# Notebook: a three-helix face against a Brix domain protein

The target is a Brix domain-containing protein from Candidatus Verstraetearchaeota, and the chain used may be only one domain of it. Brix domain proteins are best known for their roles in ribosome assembly.

Target sequence: MYVLLTTSLRPNPRIRNFCKDLVSTSLIFYYHTRGKMNILSLFSYASSIKANRVWIVYSRHGNPGMINFFNLDRNEKIGAIFIKGVTLKRELSNVYSKSTKNNSIKLFLEDEKLKGLYELIKLAISSEEIFSSENITRIEISKNKEGLAEIKFIDDKTNLLCGPKVIVKGYIKEDKVEFFN

The site combines a greasy surface with scattered charge. Target I39, L40 and F43 lie on a helix; F70, F82, I172, V177 and F179 lie on strands. Around them sit the basic residues R34, R60, K77, K169 and K176 and the acidic residues E76, E174 and D175.

The binder is a 71-residue minibinder.

Starting sequence: MRQEEVDEIIEKFKGKLSEEDMNFLILLLKSPEIGKKIIAIHKYGEPDADEILWYIQQVKNSKELSKLLKQ

Predicted complex (target, then binder):
Amino acid sequence: MYVLLTTSLRPNPRIRNFCKDLVSTSLIFYYHTRGKMNILSLFSYASSIKANRVWIVYSRHGNPGMINFFNLDRNEKIGAIFIKGVTLKRELSNVYSKSTKNNSIKLFLEDEKLKGLYELIKLAISSEEIFSSENITRIEISKNKEGLAEIKFIDDKTNLLCGPKVIVKGYIKEDKVEFFN
Amino acid sequence: MRQEEVDEIIEKFKGKLSEEDMNFLILLLKSPEIGKKIIAIHKYGEPDADEILWYIQQVKNSKELSKLLKQ
Repeated sequence: MYVLLTTSLRPNPRIRNFCKDLVSTSLIFYYHTRGKMNILSLFSYASSIKANRVWIVYSRHGNPGMINFFNLDRNEKIGAIFIKGVTLKRELSNVYSKSTKNNSIKLFLEDEKLKGLYELIKLAISSEEIFSSENITRIEISKNKEGLAEIKFIDDKTNLLCGPKVIVKGYIKEDKVEFFN
Repeated sequence: MRQEEVDEIIEKFKGKLSEEDMNFLILLLKSPEIGKKIIAIHKYGEPDADEILWYIQQVKNSKELSKLLKQ
């Protein structure tokens, strides 16, 4: 089961580079150019490639500002994260520079106050995690020094960052809108 | 502040949705919980009309609609 990753209409280069970095974290992500597809055409395409999740990355003032998460199995919106900022792979040191071949994702929660965000991300990638001793991308969710959430993607074998760092200032899950700070 | 944000959303989609869909969007924006979500999505994601239409149709088909009708 795949996550289809795409953008809002008319993405800029930084949005495209952010998506490229996300895709490079795991084989579960499949990037497709949004083009002029409306939402129903997008979901139909996602189903045709066996994706059961869709992530749409939105721009705010030239940077990634929001990701909407959709569950195609239930035809519903899971929620969203609101992004304060990102650090692209090319802007990081000690990073796994190539696309991983990792086919399993394991989520780690480092601060219990971030449990709502953790549960949102878990739903956004699938209801099932593949537990393997090999080919694992860790998604670590922690609180940064500013009191915001930080999401990191780490190749388990090398222990190097393998995707962008994402600073999350808030999220939507179910009936709640939460902002940190 | 919230009424100003509601007015911005209404103006953005004016003429882009059917009258029926626009009236339903306005109803949703008045909801304490649903409206807050739509305002946040608009503020941080700037969704286009087809994304908003999809969302309000999901509300029509969900248990959230029964909460709205009980108000």

In the starting model, binder helix 3 lay along the target strands, with K37 paired to target D175 and Y44 against target F82, K169 and F179. On helix 4, W54 covered target I39, F43 and F70, while E51 met target R34 and Y58. Helix 5 placed E64 and K67 near target D175.

Structures and outcomes alike were computed; no binding was measured.

## 1. K37M, I41V, E51P

This variant changed two helix 3 residues and one on helix 4. Together the mutations were predicted to be harmful, and the starting design remained the running best. K37 had formed a salt bridge with target D175, I41 had touched target I172, and E51 had paired with target R34 and hydrogen-bonded to target Y58. The variant's pose was too uncertain to show what replaced these contacts. Proline tends to disrupt helices, so E51P may have contributed, but the three effects cannot be separated.

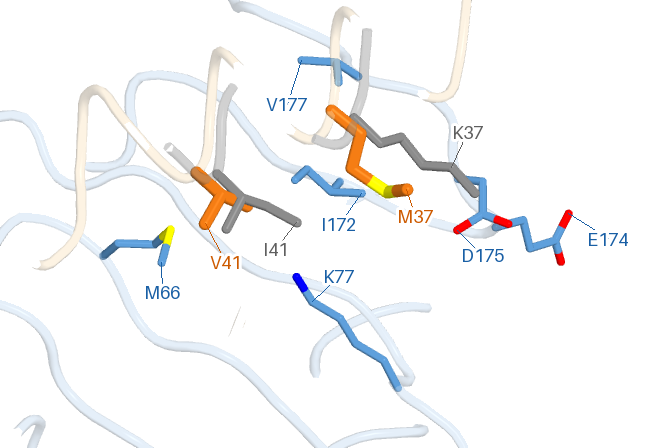
K37M and I41V in close-up, with the old side chains gray, the new ones orange and target residues including I172, D175 and V177 blue. The close-ups each come from a single predicted structure, whose polar contacts are dashed; the text goes by what most predictions agree on, which may be fewer bonds.

## 2. Y44L

Y44 sits near the end of helix 3, and here leucine took its place. Predicted affinity fell, so the tyrosine stayed. It had rested against target F82, K169 and F179, a pocket with two aromatic rings and a lysine. Leucine is also greasy but has no ring, which probably suits these neighbors less well. The model did not settle on a reliable position for it.

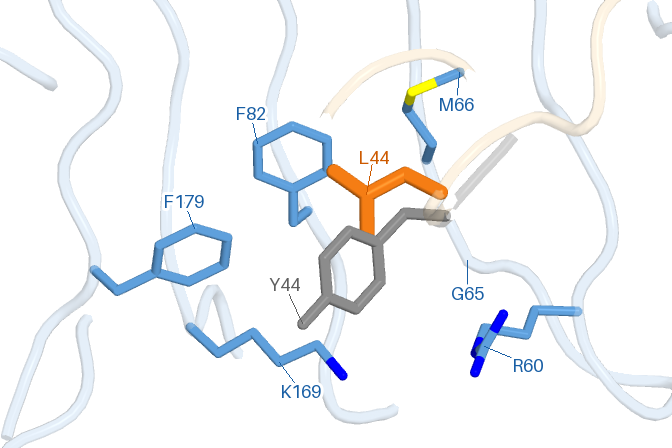
Y44L laid onto the earlier design's pose, near target F82, K169 and F179.

## 3. E64N

This mutation put a neutral asparagine in place of an acidic residue on helix 5. It was predicted to be harmless, with about the same affinity, and was not carried forward. E64 had sat close to target D175, so two negative charges faced each other. Removing one might have been expected to help, but the repulsion was perhaps too weak to matter here. The new side chain's placement was unclear.

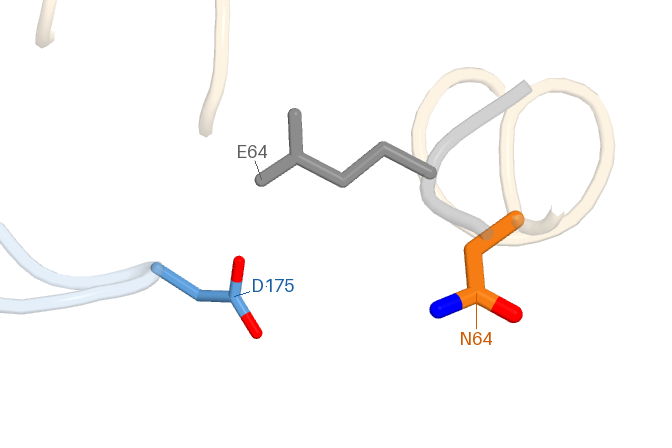
E64N in close-up beside target D175.

## 4. G45I, D50W, E51Y

Three bulky side chains entered at once, one in the loop after helix 3 and two on helix 4. The variant was predicted to destabilize the complex, and the running best was unchanged. G45 had only grazed target Y58 and M66. D50 had hydrogen-bonded to the backbone of target I39, and E51 had held target R34 and Y58. Swapping two acids for large aromatics probably cost some of that polar pairing, though no single mutation can be blamed and the new pose was not dependable.

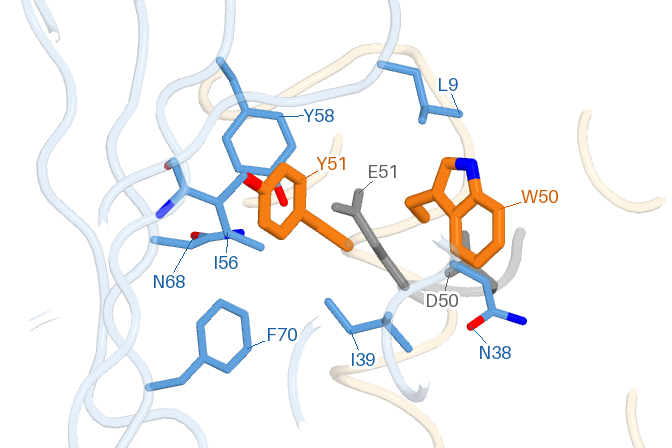
D50W and E51Y laid onto the earlier design's pose, near target N38, I39 and Y58.

## 5. E33D, K36Q, A40G

All three mutations fell on helix 3. As a set they lowered predicted affinity, and none was kept. E33 had been near the like-charged target D175, K36 had lain on target V177, and A40 had touched target F82. E33D kept the negative charge, while A40G removed a small greasy contact and may have loosened the helix. That is only a possibility, since the mutations came together and the variant's pose was unreliable.

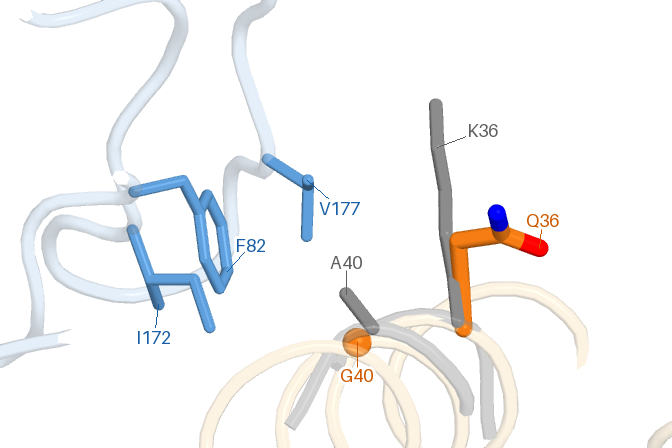
K36Q and A40G laid onto the earlier design's pose, near target F82, I172 and V177.

## 6. K37V

Here K37, in the middle of helix 3, became valine on its own. The variant was predicted to be strongly helpful and became the running best. Lysine's salt bridge to target D175 and its hydrogen bond to the backbone of target E174 were gone, yet V37 still touched target I172, D175 and V177. A compact, greasy side chain probably suits I172 and V177 better than a charged one. Nearby, binder Y55 gained a hydrogen bond to target D175, and binder E33 and E64 no longer crowded that acid.

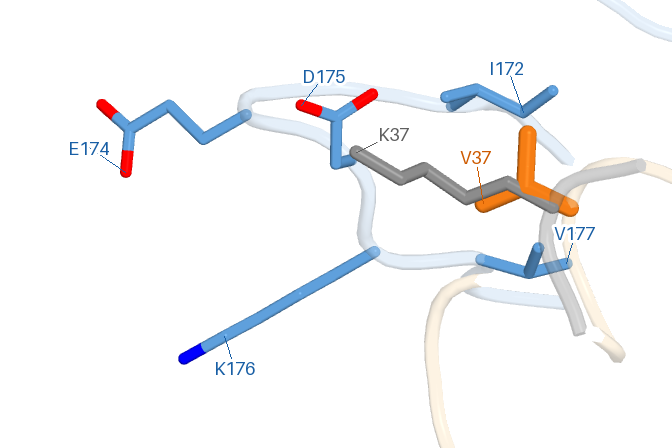
K37V in close-up, near target I172, D175 and V177.

## 7. W54F

On helix 4, phenylalanine replaced W54. This was predicted to be harmful, and the tryptophan stayed in the running best. F54 kept most of the old surroundings, touching target I39, F43, F70, N75 and E76, but it lost target K77. The smaller ring probably fills this broad patch less completely. Contacts on helix 3 moved too: binder V37 and A40 both lost target V177.

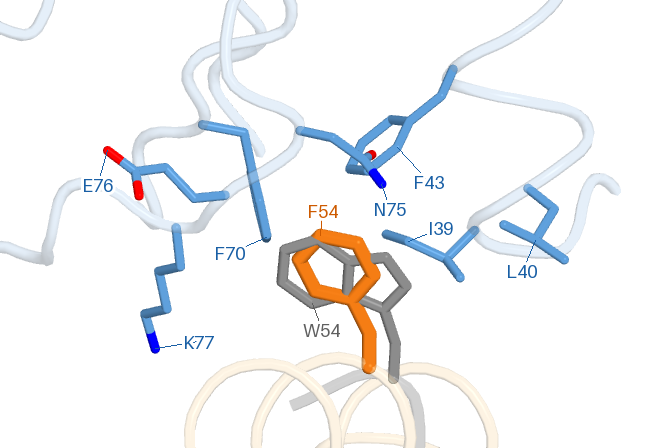
W54F in close-up, near target I39, F43, F70 and K77.

## 8. E33Q

Glutamine replaced the acidic E33 at the start of helix 3, a change of charge with almost no change of size. Predicted affinity rose, and the variant became the running best. E33 had been lying against target K176. Q33 turned to target D175 instead, touching it and hydrogen-bonding to its backbone. A neutral side chain can probably approach this acidic residue more easily than a negative one.

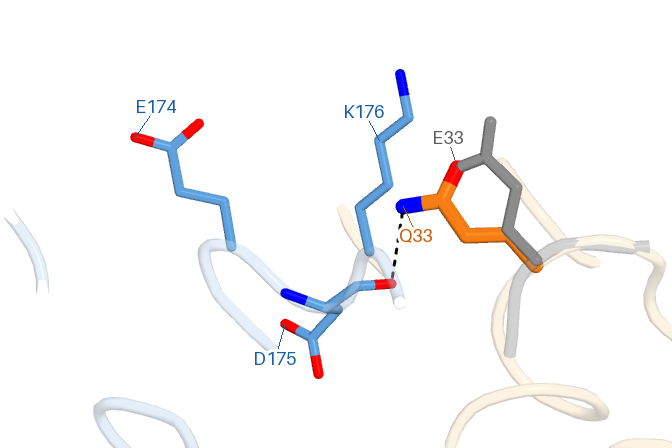
E33Q in close-up, near target E174, D175 and K176.

## 9. I34L, K36Q, I41M

Three helix 3 residues changed together in this variant. It was predicted to stabilize the complex and was carried forward as the running best. L34 touched target D175 more lightly than I34 had. Q36 settled on target V177, which K36 had only brushed, and M41 reached target I172 as well as M66. Binder Y44 lost its contact with target M66. Methionine's longer side chain may explain the extra reach at 41, but the gain belongs to the set. K36Q had also been part of the losing set in trial 5, so its own effect remains open.

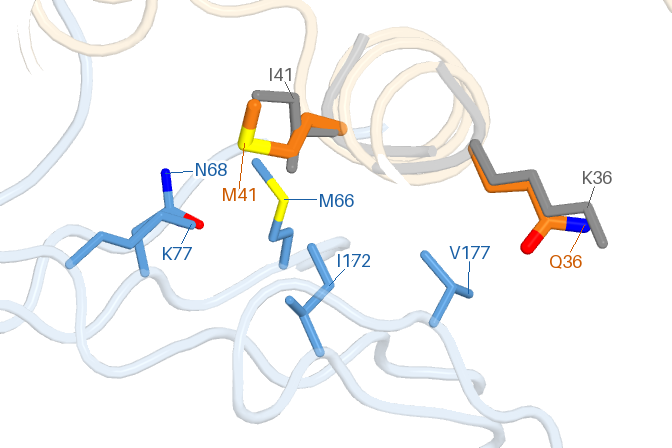
K36Q and I41M in close-up, near target M66, I172 and V177.

## 10. Q58T

Toward the end of helix 4, threonine replaced Q58. Predicted affinity fell sharply, and the glutamine was retained. Q58 had made only slight contact with target N75 and E76, too little to account for so large a loss. The variant also lacked a trustworthy pose, so the contacts leave this result unexplained.

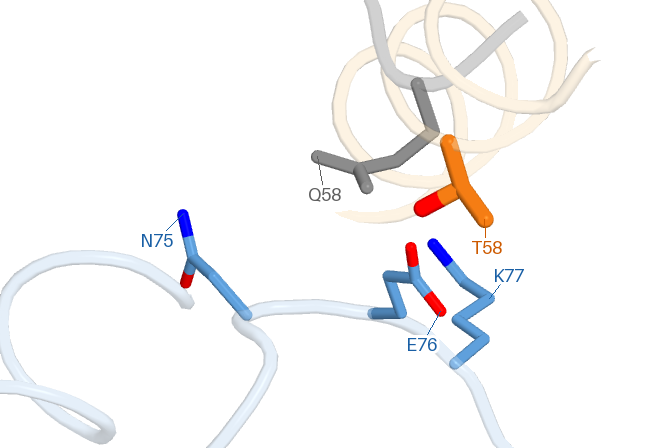
Q58T in close-up, near target N75, E76 and K77.

## 11. L27K

L27 lies on helix 2, and this mutation exchanged its greasy side chain for a charged one. It was predicted to be harmless: affinity was about the same, and the running best did not change. Neither residue had a lasting contact with the target, which fits the neutral result.

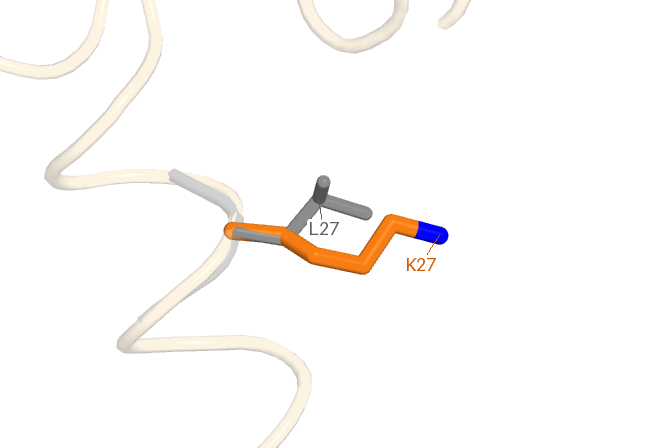
L27K in close-up, with no target residue close enough to be drawn.

## 12. Q71K

The last residue of the binder, in a loop, went from glutamine to lysine. The prediction was again neutral, and Q71 stayed. As at position 27, neither side chain held a steady contact with the target, so the added positive charge had no clear partner.

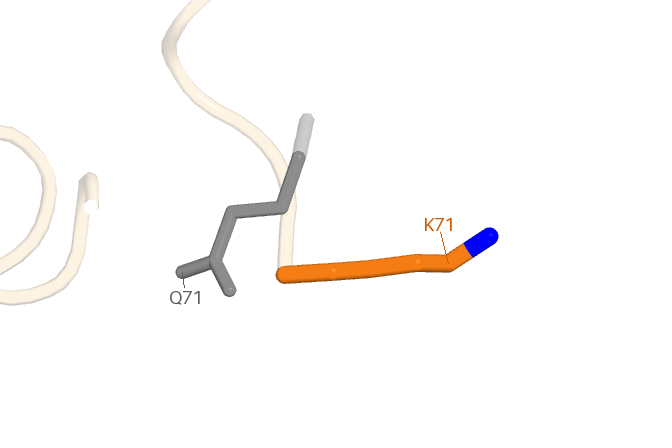
Q71K in close-up, with the old binder laid onto the new pose and no target residue close enough to be drawn.

## 13. Q33K, K43L, D48S

This variant combined two helix 3 mutations with one in the following loop. It was predicted to destabilize the complex, and the running best stood. K33 lost the hydrogen bond to the backbone of target D175 and only skimmed that residue. Binder Q36 let go of target V177. L43 kept the hydrogen bond to target R60, as expected for a bond made by the binder's backbone, not its side chain. S48 gave up a faint contact with target L9. The lost hydrogen bond at 33 is a likely factor, but this set alone cannot prove it.

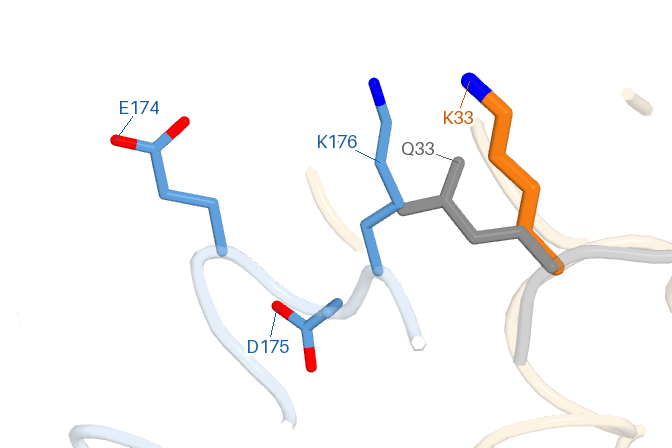
Q33K in close-up, near target E174, D175 and K176.

## 14. G45T

G45, in the loop after helix 3, became threonine. The mutation was predicted to be strongly harmful, and glycine was kept. T45 actually gained a firmer contact with target Y58. Elsewhere, however, binder A40 lost target V177, M41 lost target M66 and Y44 lost target K169. The added bulk probably shifted helix 3 out of its better position, so one new contact came at the cost of several old ones.

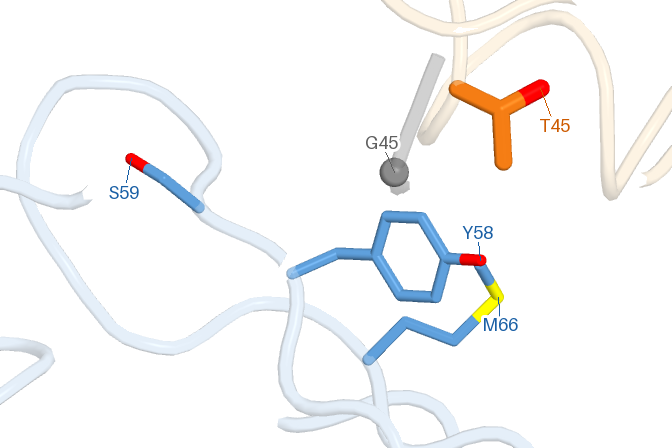
G45T in close-up, near target Y58, S59 and M66.

## 15. Y44E, E51T, Y55W

One helix 3 residue and two on helix 4 changed here. Predicted affinity dropped steeply, and the running best was unchanged. Y44 had rested on target R60, F82, K169 and F179, E51 had hydrogen-bonded to target Y58, and Y55 had done the same with target D175. A charged glutamate is probably a poor substitute for an aromatic ring beside F82 and F179. How much each mutation contributed is unknown, and the model offered no firm pose.

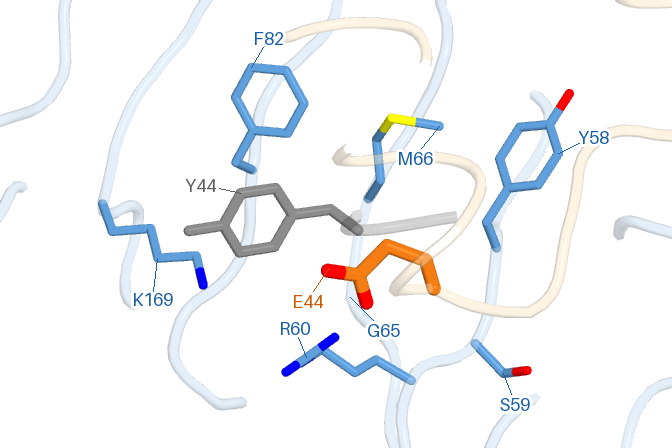
Y44E in close-up, near target R60, F82 and K169.

## 16. Q33K

This variant tested lysine at position 33 alone. It was predicted to be harmful, so Q33 stayed. As in trial 13, K33 lost the hydrogen bond to the backbone of target D175 and barely met that residue, while binder Q36 lost target V177. Lysine's positive charge near target K176 may also be unwelcome. The result shows that Q33K is harmful by itself in the model; what K43L and D48S added in trial 13 remains unknown.

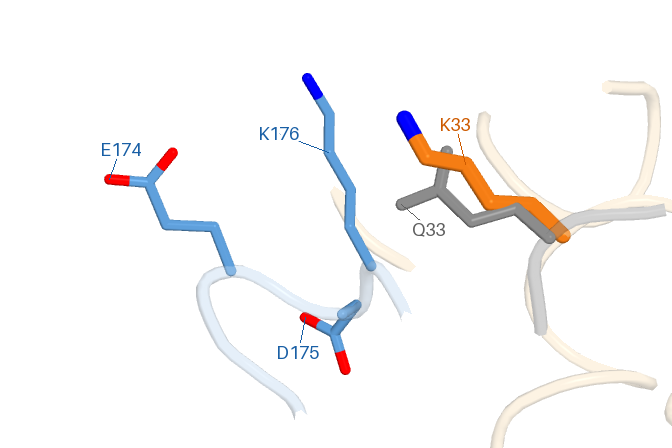
Q33K in close-up, near target E174, D175 and K176.

## The overall best

The best design was the variant from trial 9, carrying E33Q, I34L, K36Q, K37V and I41M. Its predicted affinity was far better than the starting design's, and its modelled interface was confident.

Final sequence: MRQEEVDEIIEKFKGKLSEEDMNFLILLLKSPQLGQVIIAMHKYGEPDADEILWYIQQVKNSKELSKLLKQ

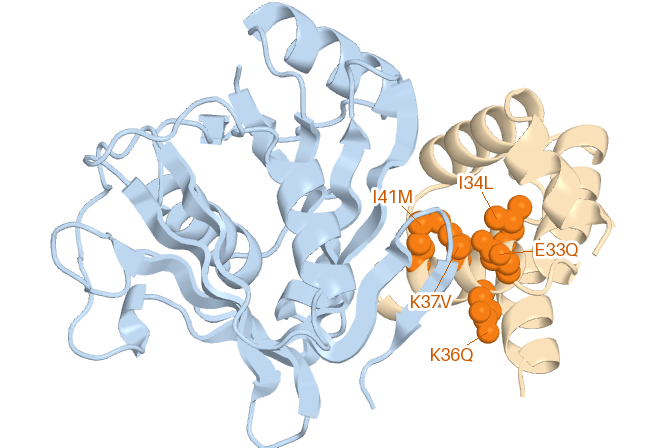
The whole final complex, with the target pale blue, the binder pale orange and the side chains that differ from the start shown as orange spheres.

## What this target wants from a binder

The predictions favor a largely greasy helix 3 against the target strands. Position 37 carries the clearest lesson: valine, beside target I172 and V177, was far better than a lysine with a salt bridge. Position 33 favors a neutral side chain that can hydrogen-bond to the backbone of target D175; glutamine beat both glutamate and lysine there. Leucine, glutamine and methionine at 34, 36 and 41 worked as a set, with their separate merits unresolved.

Two aromatic residues appear to anchor the interface. Y44 suits the pocket around target F82, K169 and F179, and leucine there was worse. W54 covers target I39, F43 and F70 better than phenylalanine did.

The predictions also favor keeping G45, where threonine was strongly harmful, and Q58, although its contacts do not show why. D50 and E51 make hydrogen bonds to target I39 and Y58 that look worth keeping, but they were only changed alongside other residues. Positions 27, 64 and 71 tolerated the single mutations tried, so they offer little leverage.

What to avoid, on this evidence, is bulk at 45, a charge at 33 and smaller side chains at 44 or 54. A salt bridge is also not worth preserving for its own sake where a greasy side chain fits the surface better.